# Shaping a nanobody against a Helicobacter OB domain

A protein surface that mixes hydrocarbon, charge and exposed backbone poses several problems at once. A binder must cover the nonpolar side chains while finding partners for any polar groups that it takes out of water. The site considered here, on the transport-associated OB type 1 domain-containing protein from Helicobacter, presented such a mixture across its strands and loops.

Target sequence: MNKIEGNLVALDSLLEISRLKVVAGDKVFFVLLLEQSLKDFMQKPLTLSFKENNILVAKKIQGAQNVFKSSILKIEEDTLFMRLSLECKEAKGGKIHALVPKNEELRELKEVDWCVLESEIMVIF

Starting nanobody (VHH) sequence: EVQLLESGGGLVQPGGSLRLSCAASGRTSSLNGIGWFRQAPGKGREFVATIILILDETYYGDSVKGRFTISRDNSKNTAYLQMNSLRAEDTAVYYCAASSRGIIIPGRPSSYNYWGQGTQVTVSS

Here is the predicted structure of the unmutated complex.
Amino acid sequence: MNKIEGNLVALDSLLEISRLKVVAGDKVFFVLLLEQSLKDFMQKPLTLSFKENNILVAKKIQGAQNVFKSSILKIEEDTLFMRLSLECKEAKGGKIHALVPKNEELRELKEVDWCVLESEIMVIF
Amino acid sequence: EVQLLESGGGLVQPGGSLRLSCAASGRTSSLNGIGWFRQAPGKGREFVATIILILDETYYGDSVKGRFTISRDNSKNTAYLQMNSLRAEDTAVYYCAASSRGIIIPGRPSSYNYWGQGTQVTVSS
Repeated sequence: MNKIEGNLVALDSLLEISRLKVVAGDKVFFVLLLEQSLKDFMQKPLTLSFKENNILVAKKIQGAQNVFKSSILKIEEDTLFMRLSLECKEAKGGKIHALVPKNEELRELKEVDWCVLESEIMVIF
Repeated sequence: EVQLLESGGGLVQPGGSLRLSCAASGRTSSLNGIGWFRQAPGKGREFVATIILILDETYYGDSVKGRFTISRDNSKNTAYLQMNSLRAEDTAVYYCAASSRGIIIPGRPSSYNYWGQGTQVTVSS
């Protein structure tokens, strides 16, 4: 699990759906939740958590939210998958981990784009 | 569907200890948190403790901090509440609660979408 501490800086709610804007250091995350009644948490700290296997990694990602550029720090492999350690100063331990299918193009890169869907982020207040 | 079954309630003297168990069955892989609430006669539900399964992080209500400990087994299917230094005011029906939601506010009952039937804890001389 990847963990990032941030603050709720904006909130847009319609019916049972809320979209959170969260600032963590130099990064901005958007989160979609099936929840309302979050106005009391404006400007409050929160924890973002997301699974290593819910992260898209590519040389370039365009046209999506929650896209970030990071240096590849380490690659660990097994039979089917690569586990990338990506530099992220905002994350616990200074890095995030992405578990992806083996991809030879990623081995040659020093930097990648990574992305987590807004609906795949868990929030704890 | 997830079903929760509490056990371990009973009668205990002031200063004594009890351990409650909550066994989860069904689609337990969808669970993000398991916790405990309690309700004394004529009162509303009070937050006791929660464990965030993915992060292995614990949260406690103010009235029980330092006396109660929430934990879980390695399979994540059973949560435990160790209750030490029990007092008369701890007398209540204790409910196991679980969440599969993308947000957990530990003290908010609406964060939990599965509930057990409750187990009685009575602290009396």

All structures and effects on binding were computed from a model's assessment of the interface, and none was measured. Residues are numbered sequentially along each chain, without an antibody numbering scheme.

In the starting model, binder G102 and I104 in CDR3 made backbone hydrogen bonds to the target's C-terminal segment, with binder I103, I105 and R108 making side-chain contacts nearby. CDR2 lay against target M1, K3, S49 and I124, and CDR1 touched target M122. Each step was made on the best design so far, called the baseline, and compared with it.

## The CDR2 salt bridge

Step 1 predicted that if the binder underwent E57D, its complex would form about as readily as before. Binder E57 made a salt bridge with target K3. The shorter aspartate kept that bridge, although it also lay near the like charge of target E5. Either acid apparently served, and the starting design remained the baseline.

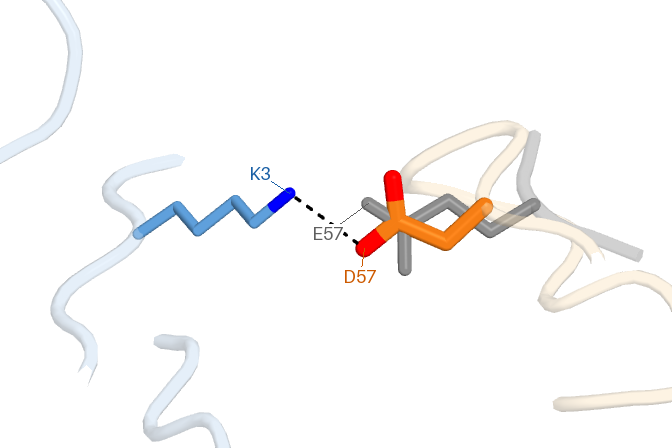
E57D beside target K3, with the old side chain in gray, the new one in orange and the target residue in blue. Here and below, any dashes link polar atoms that lie close in one sampled model; the text counts only contacts that most of the models share.

## CDR3 and the target's nonpolar patch

In step 2, the I103V/I105T variant's predicted affinity sank far below the baseline. Binder I103 had nestled among target L33, E35, L38, V123 and F125, while binder I105 rested on target F41 and F125. The variant could not be placed reliably. Both substitutions removed hydrocarbon, and threonine added a hydroxyl, so poorer packing was a plausible cause, but neither could be blamed alone. The pair was discarded.

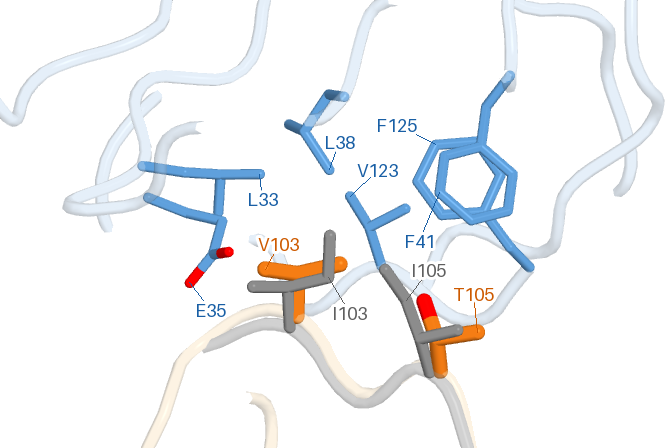
I103V/I105T with target L33, E35, L38, F41, V123 and F125.

Within the binder, the I105A change of step 3 decreased computed affinity and was not kept. Isoleucine had reached the rings of target F41 and F125, whereas the alanine variant gave no dependable binding geometry. A lone methyl group was probably too small to cover this aromatic surface.

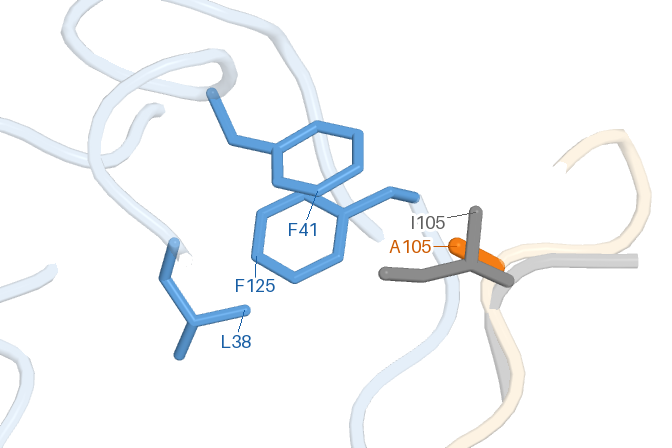
I105A with target L38, F41 and F125.

Modeling in step 4 suggested that, upon I103M/I104A, the binder roughly retained its affinity. Binder M103 gave up the isoleucine's broad packing and only grazed target V123 and I124. Binder I104 had touched target M122 and made backbone hydrogen bonds to V123 and F125; alanine kept the bond to F125 and lay against target E35 and F125.

Elsewhere, binder N32 left target M122, binder I54 moved from target M1 to K51, and binder L55 exchanged target S49 for M1 and M122. The new contacts may have offset the lost ones. The baseline stayed unchanged.

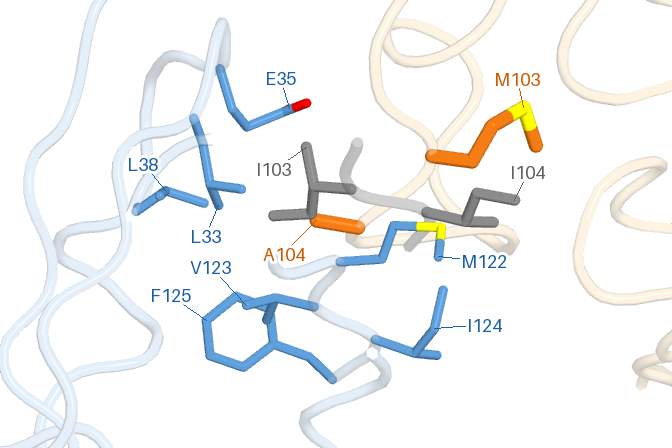
I103M/I104A with target L33, E35, L38, M122, V123, I124 and F125.

Step 5 predicted that if the binder underwent R108L, its complex would form far less readily. Binder R108 had formed a salt bridge with target E35, hydrogen-bonded to the backbone of target S37 and leaned on target F41. With leucine, the model found no convincing arrangement. Leucine can supply hydrocarbon but neither charge nor side-chain hydrogen bonds, which probably explained the loss. Arginine was retained.

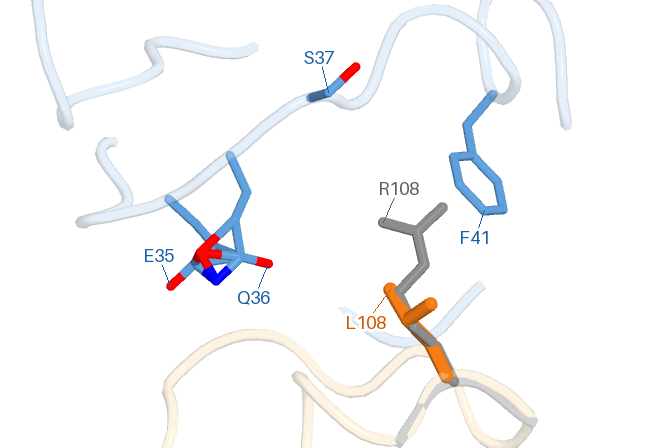
R108L with target E35, Q36, S37 and F41.

## Around target M122 and F125

In step 6, the N32T variant's predicted affinity fell below the baseline. Binder N32, in CDR1, had rested against target M122, and the variant's placement was uncertain. Threonine branches close to the backbone and may have fitted this spot less well, although no reliable structure showed how. The substitution was dropped.

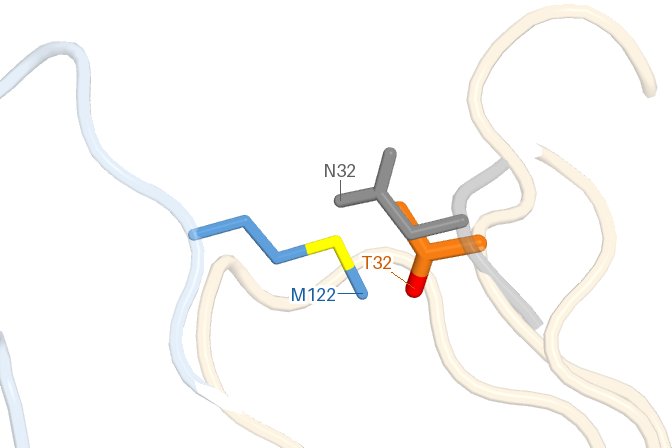
N32T with target M122.

Within the binder, the I105L change of step 7 greatly decreased modeled affinity and was discarded. The isoleucine's contacts with target F41 and F125 gave way to a complex that could not be modeled with confidence. Leucine has the same size as isoleucine but branches one carbon farther out. Together with I105A, this suggested that the position depended on shape as well as hydrophobicity.

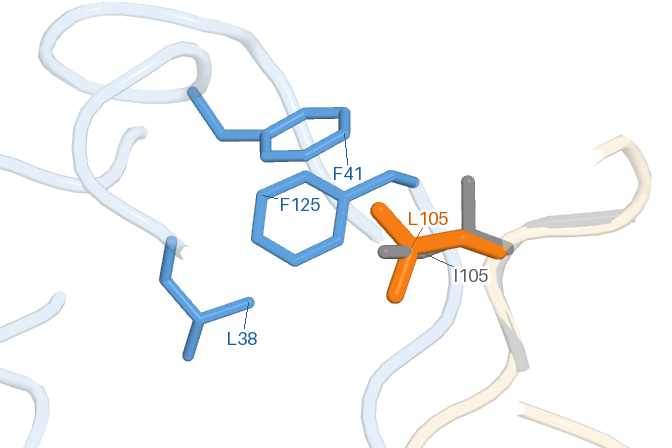
I105L with target L38, F41 and F125.

Modeling in step 8 suggested that, upon E57D/G102L, the binder gained affinity. Binder D57 again kept the bridge to target K3 while lying near target E5. Binder G102 had offered only a backbone hydrogen bond to target V123; leucine preserved it and added packing against target M122.

Because E57D alone had made little difference, G102L was the likely source of the gain, probably by covering nonpolar surface beside an existing hydrogen bond. Both substitutions entered the baseline.

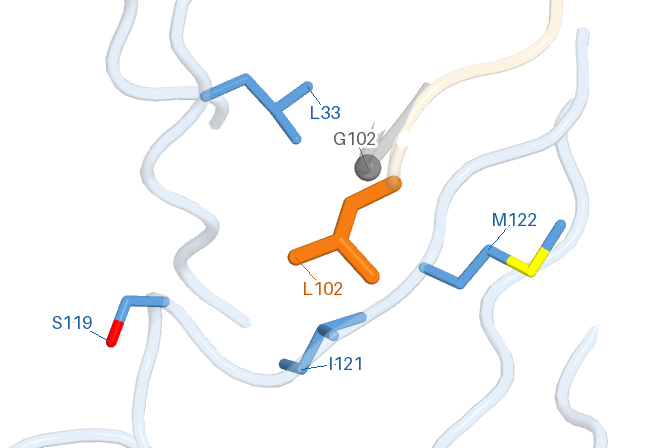
G102L with target L33, S119, I121 and M122.

## CDR2 against target K3 and S49

Step 9 predicted that if the binder underwent N32D/L55I, its complex would form less readily. Binder D32 touched target M122 as asparagine had. Binder L55, which in the new baseline lay against target K3 and S49, became an isoleucine that merely brushed target K3, T47, S49 and I124. Looser packing, a new charge beside methionine, or both could have been responsible. Neither substitution was kept.

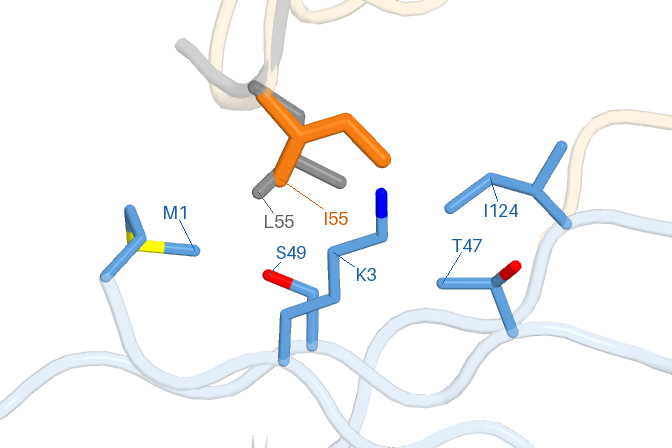
L55I with target M1, K3, T47, S49 and I124.

In step 10, the L55G/R101A variant's expected affinity dropped far below the baseline. Glycine removed the side chain that met target K3 and S49, and alanine removed the salt bridge that binder R101, in CDR3, made with target E35 in this baseline. No trustworthy complex emerged. Since two loops changed together, the loss could not be apportioned, and both original residues stayed.

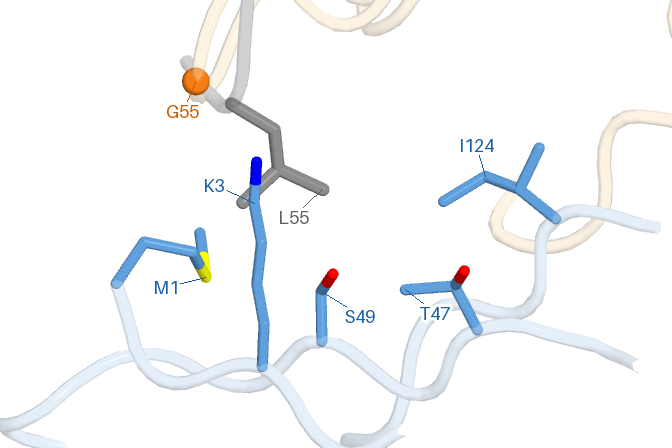
L55G with target M1, K3, T47, S49 and I124.

Within the binder, the L55E/D57G change of step 11 sharply decreased predicted affinity. Binder E55 still lay against target K3 and now formed a salt bridge with it, but lacked leucine's contact with target S49. Binder G57 lost the aspartate's bridge and made no lasting contact. The bridge to K3 had in effect changed position, which apparently did not make up for losing the leucine and aspartate side chains. The pair was rejected.

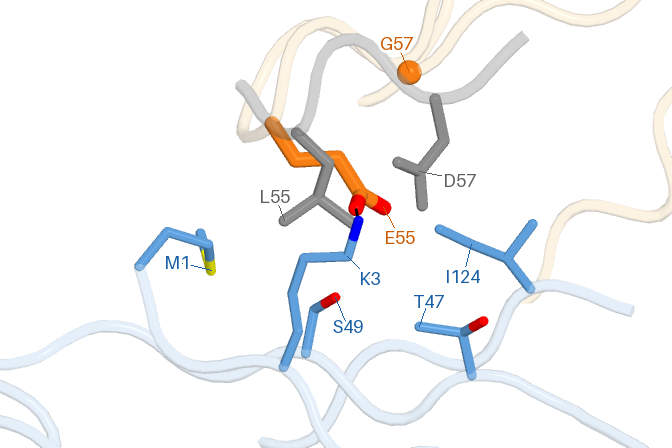
L55E/D57G with target M1, K3, T47, S49 and I124.

## The target's E35 loop and N terminus

Modeling in step 12 suggested that, upon I103S, the binder gained affinity. Serine kept the isoleucine's contacts with target L33 and E35, gave up those with L38, V123 and F125, and added a hydrogen bond to E35. Binder R108 also gained a hydrogen bond to the backbone of target Q36, while binder I104 lost its contact with target M122.

A position with extensive nonpolar contacts thus accepted a small polar residue, perhaps because a hydroxyl suited the neighboring carboxylate better than hydrocarbon did. I103S joined the baseline.

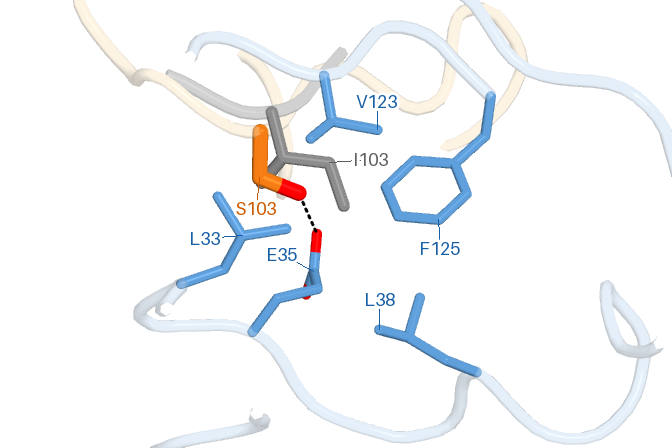
I103S with target L33, E35, L38, V123 and F125.

Step 13 predicted that if the binder underwent I54D, its complex would form more readily. This CDR2 residue touched target M1 both before and after, so the contacts did not explain the gain. Aspartate might have been better solvated, or attracted to nearby positive charge, but no new salt bridge appeared. I54D was carried forward.

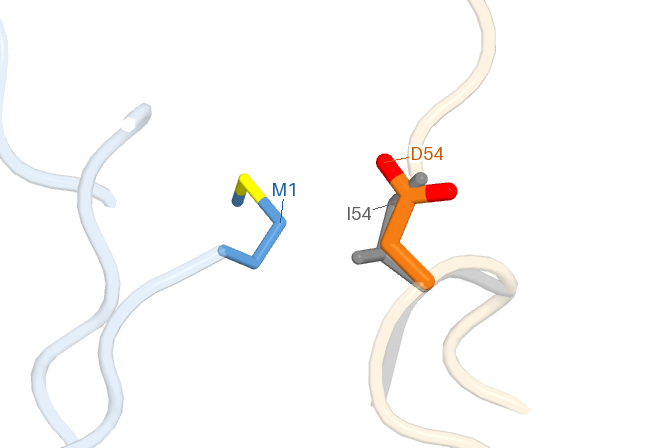
I54D with target M1.

In step 14, the S103Q variant's computed affinity sank far below the baseline. Glutamine still touched target L33 but lost serine's packing and hydrogen bond with target E35. Binder R101 also lost its salt bridge to E35 and its hydrogen bond to the backbone of target L34. The longer side chain seemed to disrupt a small polar network, so polarity alone was evidently insufficient here. Serine stayed.

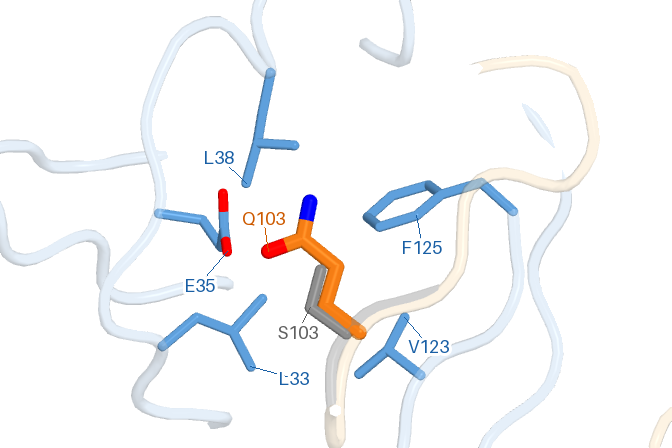
S103Q with target L33, E35, L38, V123 and F125.

## Loop positions behind the contact surface

Within the binder, the G107P change of step 15 greatly decreased predicted affinity and was discarded. Neither residue at this CDR3 position made a persistent target contact, yet the binder shifted on the target. Binder I52 moved from target I124 to M122, and binder D54 left target M1 for a salt bridge with target K51. Binder L55 picked up target M1, and binder N32 lost target M122. Glycine permits backbone angles that proline forbids, so the substitution may have acted by reshaping the loop.

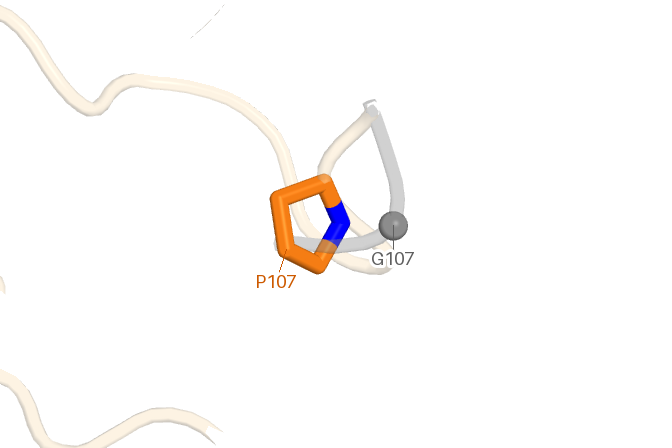
G107P, with the old binder laid onto the new pose.

Modeling in step 16 suggested that, upon P109E, the binder retained about the same affinity. Neither proline nor glutamate engaged the target consistently. This CDR3 position apparently tolerated both a charge and a freer backbone, but with no clear gain the baseline kept proline.

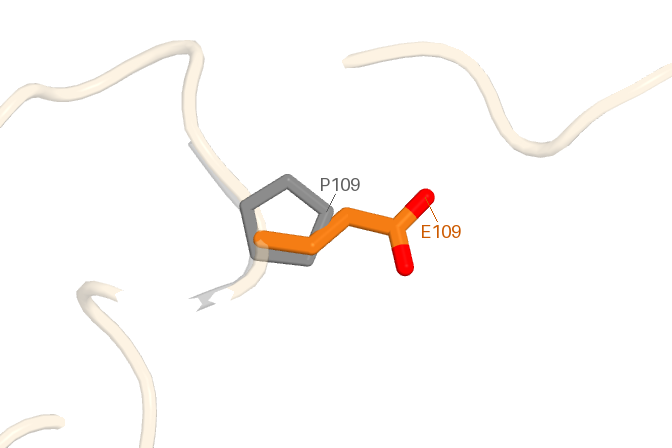
P109E in the binder, with no target residue close enough to be drawn.

Step 17 predicted that if the binder underwent I34V, its complex would form about as readily. This CDR1 residue had no stable target contact in either form, and removing one carbon probably left the binding surface much as it was. The baseline kept isoleucine.

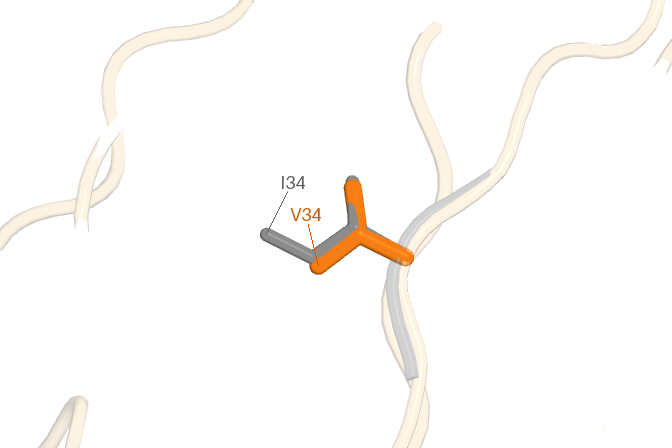
I34V in the binder, with no target residue close enough to be drawn.

## The assembled interface

The best design was the baseline reached in step 13, carrying I54D/E57D/G102L/I103S. Its predicted binding was far better than that of the starting nanobody, and its interface was modeled with confidence.

Final sequence: EVQLLESGGGLVQPGGSLRLSCAASGRTSSLNGIGWFRQAPGKGREFVATIILDLDDTYYGDSVKGRFTISRDNSKNTAYLQMNSLRAEDTAVYYCAASSRLSIIPGRPSSYNYWGQGTQVTVSS

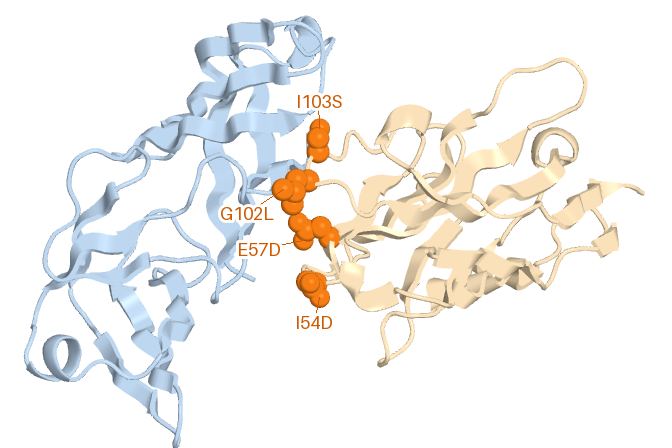
The whole final complex, with the target in pale blue, the binder in pale orange and the side chains of I54D/E57D/G102L/I103S as orange spheres.

The predictions favored a CDR3 whose backbone, at positions 102 and 104, paired with target V123 and F125. Around that pairing they favored leucine at 102 against target M122 and isoleucine at 105 against target F41 and F125. The adjoining target loop was best served by polar partners: a small hydroxyl at binder 103 for target E35, accompanied by R101, and arginine at binder 108, which in the final model bonded to the backbone of target Q36 and S37.

In CDR2, the favored arrangement had aspartate at 54, leucine at 55 and either acid at 57 facing target K3, although position 55 was only ever changed alongside another. Binder I52, Y59 and P106 covered target I124 but were never varied. In CDR1, asparagine remained the preferred residue at 32.

The predictions argued against alanine or leucine at binder 105, glutamine at 103, leucine at 108 and threonine at 32. They also disfavored proline in place of binder G107, a position that mattered even without a steady contact of its own.